The target is a plasmid stabilization protein from Flavobacteriaceae, or possibly one domain of it. Its site is a helical surface where hydrophobic side chains lie beside a few polar and charged ones, and the binder is a nanobody.

Target sequence: MVREIIWTNNAEADLNFCFSEFLEHCESLDVTKRIFIEIYNSVSILATNAEIYKLDLLKKNNKGNIRFFEKHSYRISYLIDTKFVYILRIRPSRKEPLEF

Starting nanobody sequence: QVQLQESGGGLVQAGGSLRLSCTTSGRIFSRLDLSWFRQAPGEEREFVGAIVLIASYPYYADSVKGRFTISRDNAKNTFYLQMNSLKTEDTAVYYCAAAGWGESPDKVSSMAYWGQGTQVTVSS

In silico complex, binder last:
Amino acid sequence: MVREIIWTNNAEADLNFCFSEFLEHCESLDVTKRIFIEIYNSVSILATNAEIYKLDLLKKNNKGNIRFFEKHSYRISYLIDTKFVYILRIRPSRKEPLEF
Amino acid sequence: QVQLQESGGGLVQAGGSLRLSCTTSGRIFSRLDLSWFRQAPGEEREFVGAIVLIASYPYYADSVKGRFTISRDNAKNTFYLQMNSLKTEDTAVYYCAAAGWGESPDKVSSMAYWGQGTQVTVSS
Repeated sequence: MVREIIWTNNAEADLNFCFSEFLEHCESLDVTKRIFIEIYNSVSILATNAEIYKLDLLKKNNKGNIRFFEKHSYRISYLIDTKFVYILRIRPSRKEPLEF
Repeated sequence: QVQLQESGGGLVQAGGSLRLSCTTSGRIFSRLDLSWFRQAPGEEREFVGAIVLIASYPYYADSVKGRFTISRDNAKNTFYLQMNSLKTEDTAVYYCAAAGWGESPDKVSSMAYWGQGTQVTVSS
């Protein structure tokens, strides 16, 4: 089964914010761009393998369809639907989980 | 065929404002990081600013931070440079450029496409 990957507005805004925070700390555009390209591309496996990562038990109303994984110390959470995978949020792993 | 076309250059007084436009194909606009560079007579091209497409993040050279703003109009495949508080030191030919896939948008050597340039002259 192949699902389409949909980036939500919140996830796009999270990506922008995380990029800016990392760049301020790292002070290297080259390093920051490489890391965030890898984060962005890390979701591609979810199109064919959406159920390989662990459940996000801290999200409200999770019926086994909200999961997360980590890439470069960022937590990416996503929602599995019949034909789609929605990328929900991206945040540094060291911060408290968002309830939405 | 012209891949990138700049417009909006001209003569402006110091302290004034000017907006440059860069029109390109949807294929370049949607896939590659777009940058502005400038070149004063007898000098090398220098980076002005870019949008890192994957994060929609504008990045500026130190010399223009706070005075210049980059933006995009997706409906028109147009990339803008708003220049405020202009100084005589900003006088240059301004170039729109597109970085090669996976390349850094702030390096001349990374560009796959260049526009023809538009002259900006700031008088005192």

Residues are numbered sequentially along each chain, without an antibody numbering scheme. All structures and outcomes here are computed rather than measured, with each effect judged by comparing predicted interfaces.

At the start, the binder's CDR2 loop supplies most of the packing: V52, I54, A55, Y57 and Y59 together cover target F19, S20, L23, L29, K33, I37 and Y40, while A55 and S56 make backbone hydrogen bonds with target N16. Two salt bridges join binder D33 in CDR1 to target K33, and binder K107 in CDR3 to target D30. Every edit is in the binder, and each variant is built from and compared with the parent sequence, meaning the best design so far.

For Y57->H, the predicted binding outlook is negative. This CDR2 tyrosine lies against target F19, S20 and L23, whereas the histidine variant cannot be placed reliably on the target. A smaller, more polar ring probably covers this largely hydrophobic patch less well.

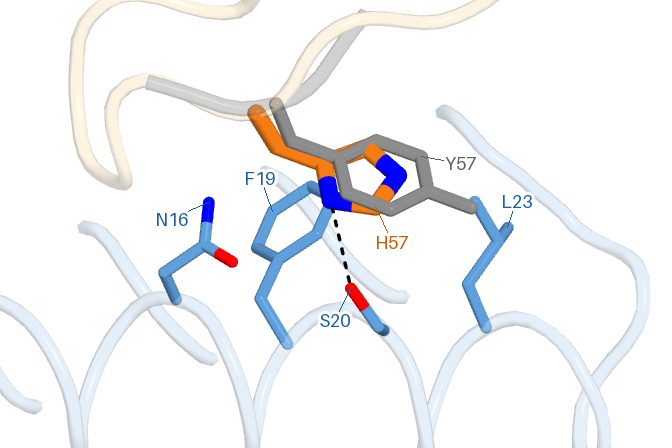
Binder edit Y57->H, with the old side chain in gray, the new one in orange, and target N16, F19, S20 and L23 in blue. These views use one predicted model apiece and draw its polar contacts as dashes; the discussion ignores those that don't recur across predictions.

Predicted affinity following Y57->M turns out lower. Methionine is hydrophobic, yet no dependable binding geometry emerges to replace the tyrosine's contacts. This suggests that the patch around target F19 and L23 prefers a broad, rigid ring to a flexible chain.

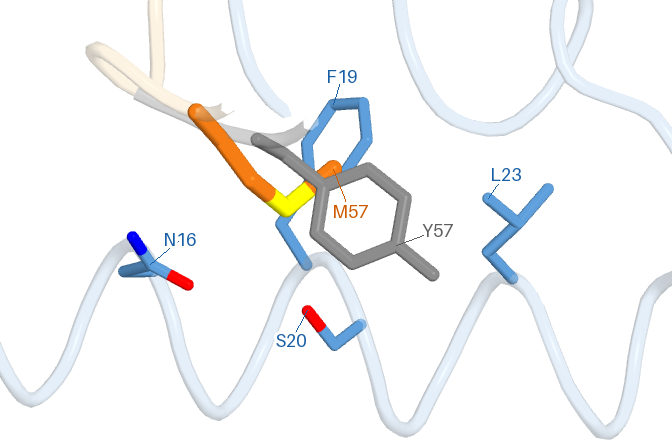
Y57->M beside target N16, F19, S20 and L23.

In silico, the affinity of V52->E + I54->M declines relative to the parent sequence. In CDR2, V52 rests on target F19 and K33, and I54 on target I37 and Y40; the variant's placement is uncertain. Burying a carboxylate beside a phenylalanine could be costly even with a lysine nearby, but the two edits cannot be separated.

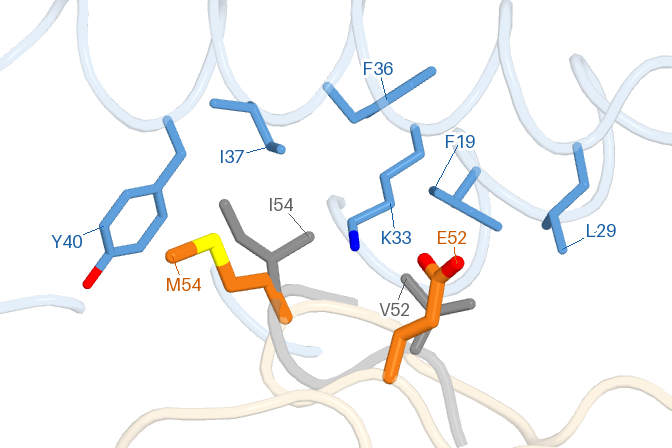
V52->E + I54->M laid onto the parent's pose, with target F19, L29, K33, F36, I37 and Y40.

The modelled binding outlook for I54->V is positive. Valine keeps the contacts with target I37 and Y40 and adds F36, while binder A55 now reaches target L15. Gaining contacts by removing a carbon suggests that the shorter side chain lets CDR2 settle closer to the helices. V54 enters the parent sequence.

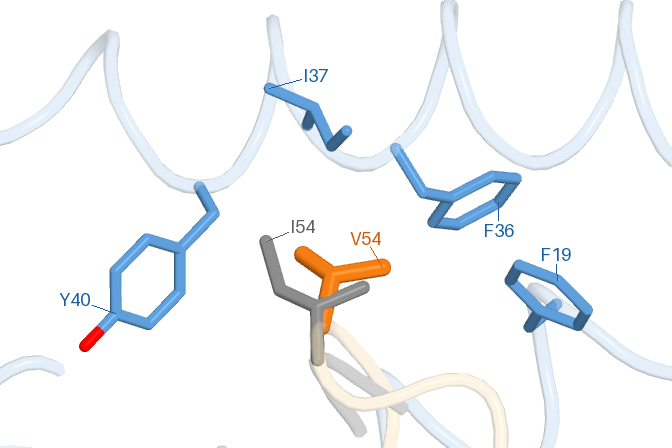
I54->V among target F19, F36, I37 and Y40.

Computed affinity following D33->W is far lower. Tryptophan cannot reproduce the salt bridge from this CDR1 aspartate to target K33, and the variant has no well-defined position on the target. Both the lost charge and the added bulk may contribute.

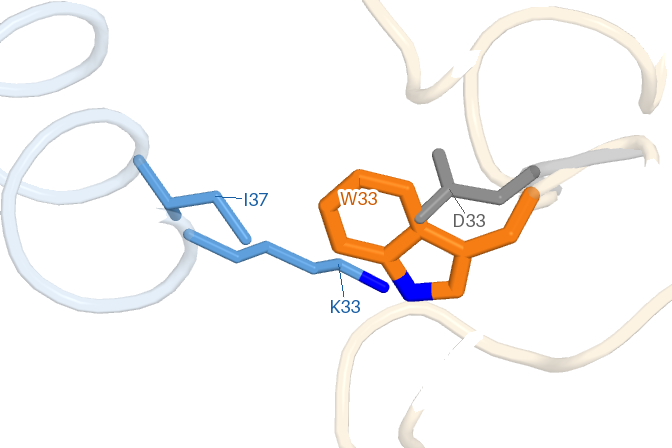
D33->W laid onto the parent's pose, near target K33 and I37.

In silico, the V54->L variant's affinity falls far below that of the parent sequence. Valine fits against target F36, I37 and Y40, but leucine yields no trustworthy arrangement. Since both are hydrophobic, shape is the likely issue: valine and isoleucine branch next to the backbone, whereas leucine carries its fork farther out.

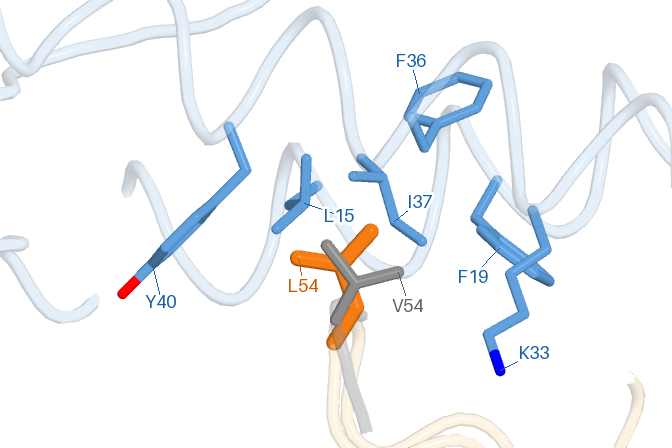
V54->L with target L15, F19, K33, F36, I37 and Y40.

For S56->N + P105->V, the predicted binding outlook is strongly positive. In CDR2, N56 keeps the backbone hydrogen bond with target N16. In CDR3, proline's packing against target L29 gives way to a valine that only grazes L29 and K33, and binder A55 loses target L15. These contacts do not explain the gain, and neither edit can be credited alone. Both are carried forward.

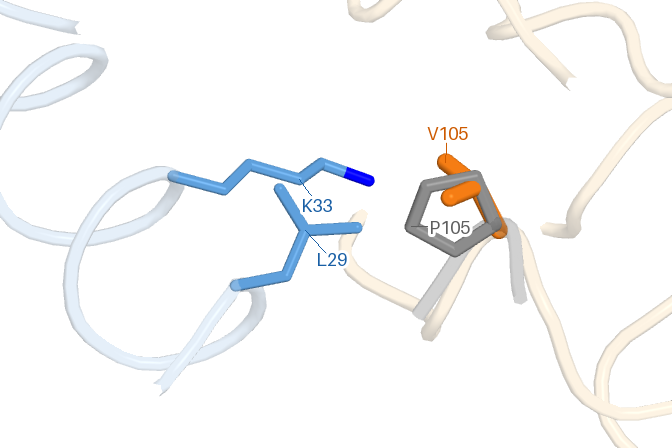
The P105->V edit beside target L29 and K33.

Predicted affinity following S104->D turns out much lower. This CDR3 serine hydrogen-bonds to target D30, and aspartate replaces that bond with a negative charge close to another. Repulsion is the likely cause, especially as binder D106 already sits near the same target carboxylate.

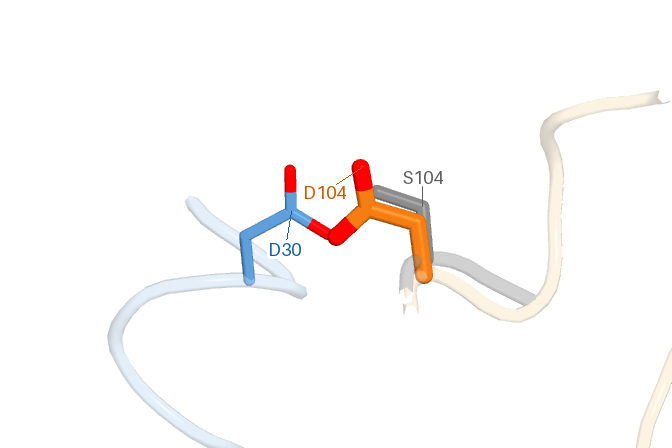
S104->D next to target D30.

In silico, the W101->Q variant's affinity improves over the parent sequence. Neither residue at this CDR3 position touches the target consistently, so direct contacts offer no explanation. Exchanging a large aromatic group for a polar one might affect how the loop sits. Q101 joins the parent sequence.

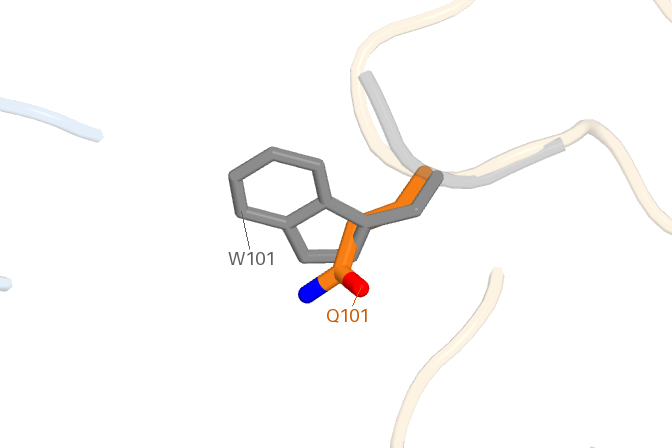
W101->Q, with no target residue close enough to be drawn.

On this updated parent sequence, the modelled outlook for Y57->H is strongly negative. Histidine still touches target F19 and S20 and adds a hydrogen bond to S20, but it loses the tyrosine's contact with target L23. A new hydrogen bond apparently does not repay the lost hydrophobic coverage, perhaps because both partners can already bond to water.

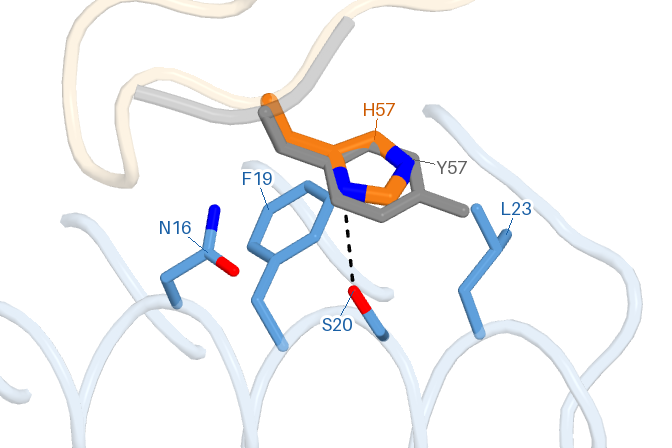
Y57->H in the updated parent sequence, with target N16, F19, S20 and L23.

Computed affinity following Y57->F + Q101->W comes out lower. Phenylalanine retains the tyrosine's contacts with target F19, S20 and L23, and binder position 101 still has no stable partner. The second edit reverses an earlier favorable one, making it the likelier cause, although this pair alone cannot settle that.

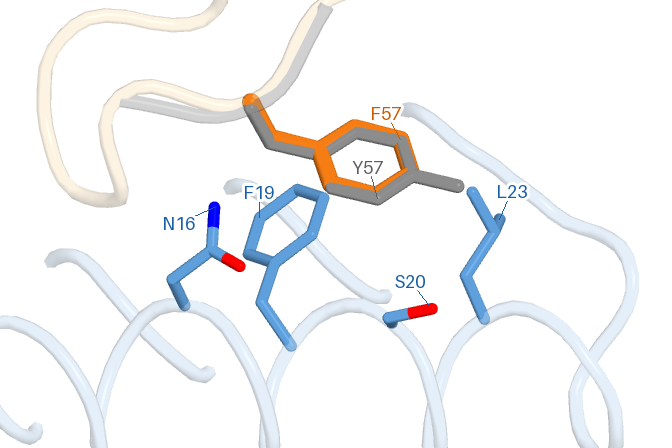
The Y57->F edit of the pair, beside target N16, F19, S20 and L23.

In silico, the Y59->I variant's affinity is about level with the parent sequence. This CDR2 tyrosine spans target L23 and L29, while isoleucine reaches only L29. The ring and its contact with L23 therefore seem dispensable, possibly because binder Y57 also covers that leucine. The parent sequence keeps Y59.

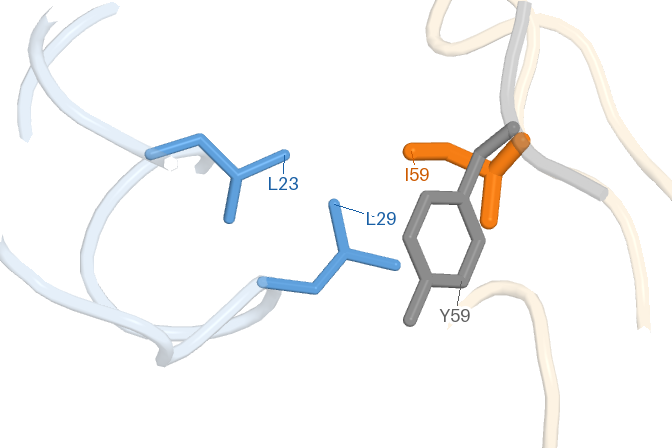
Y59->I with target L23 and L29.

For E103->W + S104->H, the predicted binding outlook is negative. Both CDR3 positions keep their bonds, a backbone hydrogen bond from 103 to target K33 and a hydrogen bond from 104 to target D30. Binder Q101 even gains a backbone hydrogen bond with target K33, so the contacts leave the decline unexplained. Extra bulk or the loss of glutamate's charge could matter.

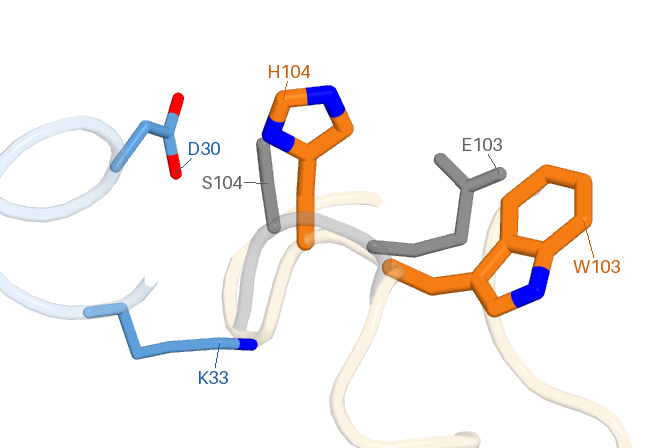
E103->W + S104->H near target D30 and K33.

Predicted affinity following Y57->F alone is essentially unchanged. Phenylalanine lies against target F19, S20 and L23 just as tyrosine does, suggesting that the six-membered ring matters and the hydroxyl adds little. This also points to Q101->W as the source of the decline when the two are paired. Y57 stays in the parent sequence.

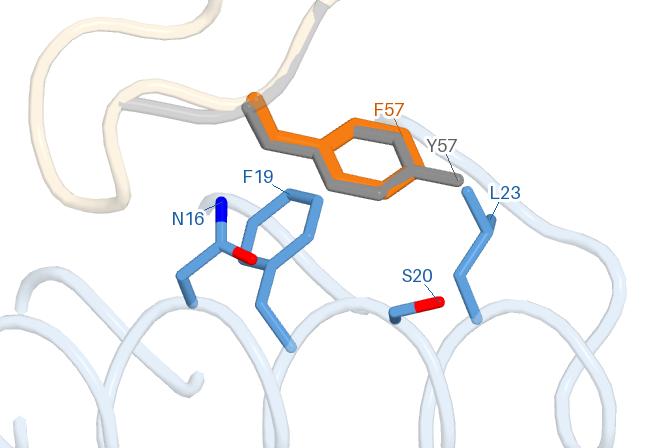
Y57->F alone, with target N16, F19, S20 and L23.

In silico, the affinity of A55->P + Y57->F drops below that of the parent sequence. Proline keeps alanine's backbone hydrogen bond with target N16 and its contact with F19, adding packing against L15 and N16; F57 retains the ring's contacts. Elsewhere, binder V52 gains target L29, binder V54 loses target F36, and binder D106 is no longer close to target D30. Since Y57->F alone is about neutral, proline is the likely liability, perhaps because its constrained backbone shifts how CDR2 sits.

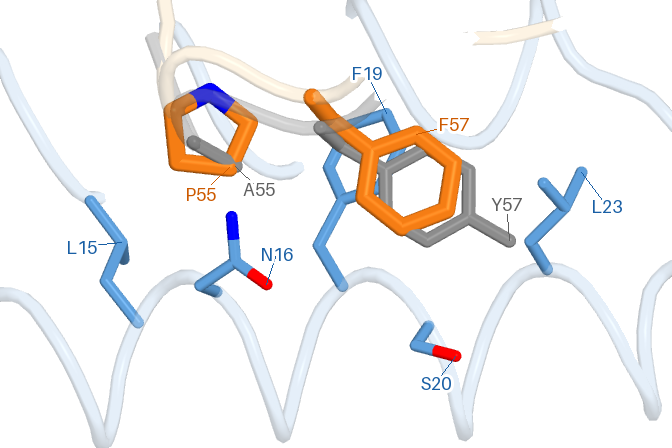
A55->P + Y57->F with target L15, N16, F19, S20 and L23.

The computed binding outlook for S104->Y + V105->W is strongly negative. In the parent sequence, S104 hydrogen-bonds to target D30 and V105 lies at the edge of target L29 and K33. With two large aromatic residues here, the complex cannot be modelled with confidence. Crowding of CDR3 is plausible, though neither edit is isolated.

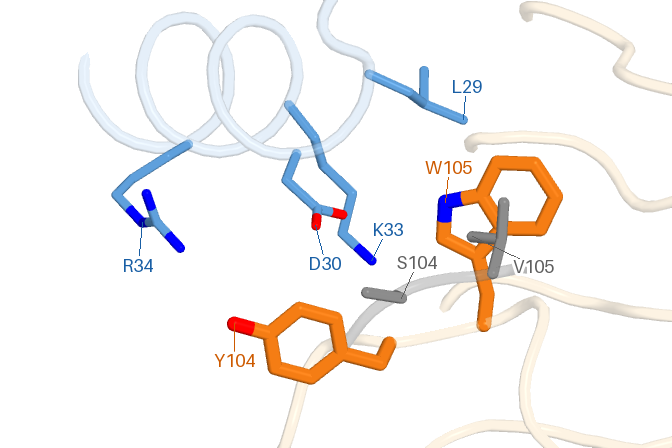
S104->Y + V105->W near target L29, D30, K33 and R34.

Modelled affinity following D33->Y turns out far lower. The aspartate that pairs with target K33 is removed, and the binder's placement again becomes unreliable. Tyrosine and tryptophan together suggest a need for a small acidic residue, although neither distinguishes charge from size.

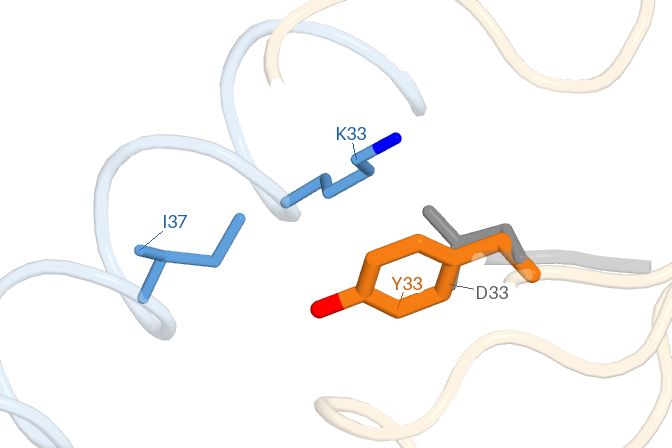
D33->Y laid onto the parent's pose, near target K33 and I37.

In silico, the K107->W variant's affinity declines sharply relative to the parent sequence. The CDR3 lysine forms a salt bridge with target D30, whereas tryptophan makes no lasting contact. Losing that pairing probably accounts for the drop, and may also leave the repulsion between binder D106 and target D30 less well offset.

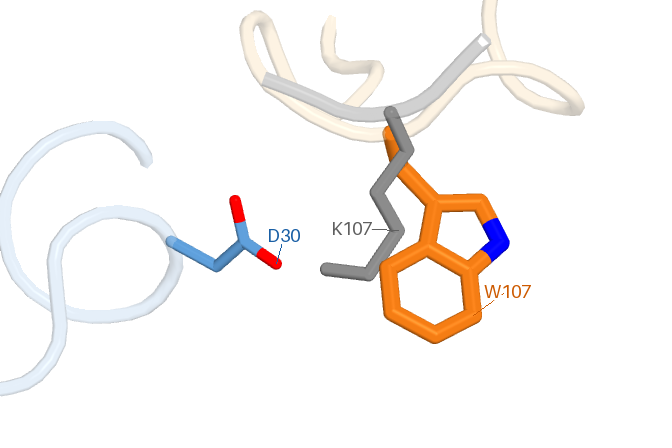
K107->W beside target D30.

The best design overall carries I54->V + S56->N + W101->Q + P105->V. It is predicted to bind far better than the starting nanobody, and its interface is modelled with confidence.

Final nanobody sequence: QVQLQESGGGLVQAGGSLRLSCTTSGRIFSRLDLSWFRQAPGEEREFVGAIVLVANYPYYADSVKGRFTISRDNAKNTFYLQMNSLKTEDTAVYYCAAAGQGESVDKVSSMAYWGQGTQVTVSS

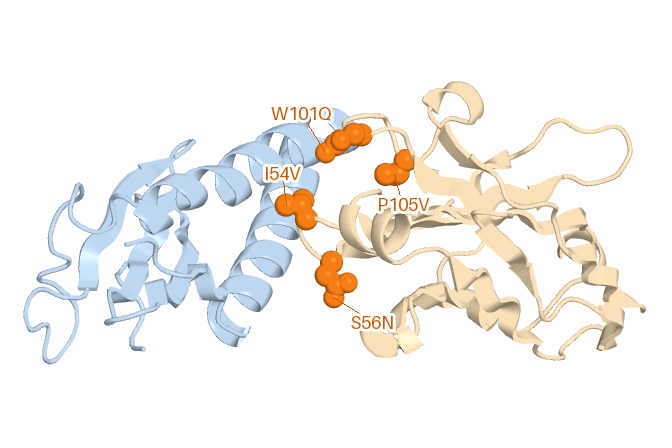
The whole final complex, with the target in pale blue, the binder in pale orange, and side chains that differ from the start as orange spheres.

Against this target, the predictions favor a CDR2 whose side chains closely fit the hydrophobic helical surface. Binder position 54 does best with valine against target F36, I37 and Y40, ahead of isoleucine and far ahead of leucine. Position 57 calls for tyrosine or phenylalanine over target F19, S20 and L23. Binder V52 and A55 are retained against target F19, with backbone hydrogen bonds from positions 55 and 56 to target N16, while position 59 tolerates isoleucine. Binder N56 and V105 are favored as a pair, and glutamine is preferred to tryptophan at 101, for reasons the contacts do not reveal.

Beside that packing, the predictions favor complementary polar partners: binder D33 for target K33, and binder K107 with a small hydrogen-bonding S104 for target D30. They disfavor aromatic replacements at either salt bridge, a negative charge at 104, histidine or methionine at 57, and probably proline at 55. The combinations to avoid are glutamate at 52 with methionine at 54, and pairs of bulky rings across binder positions 103 to 105.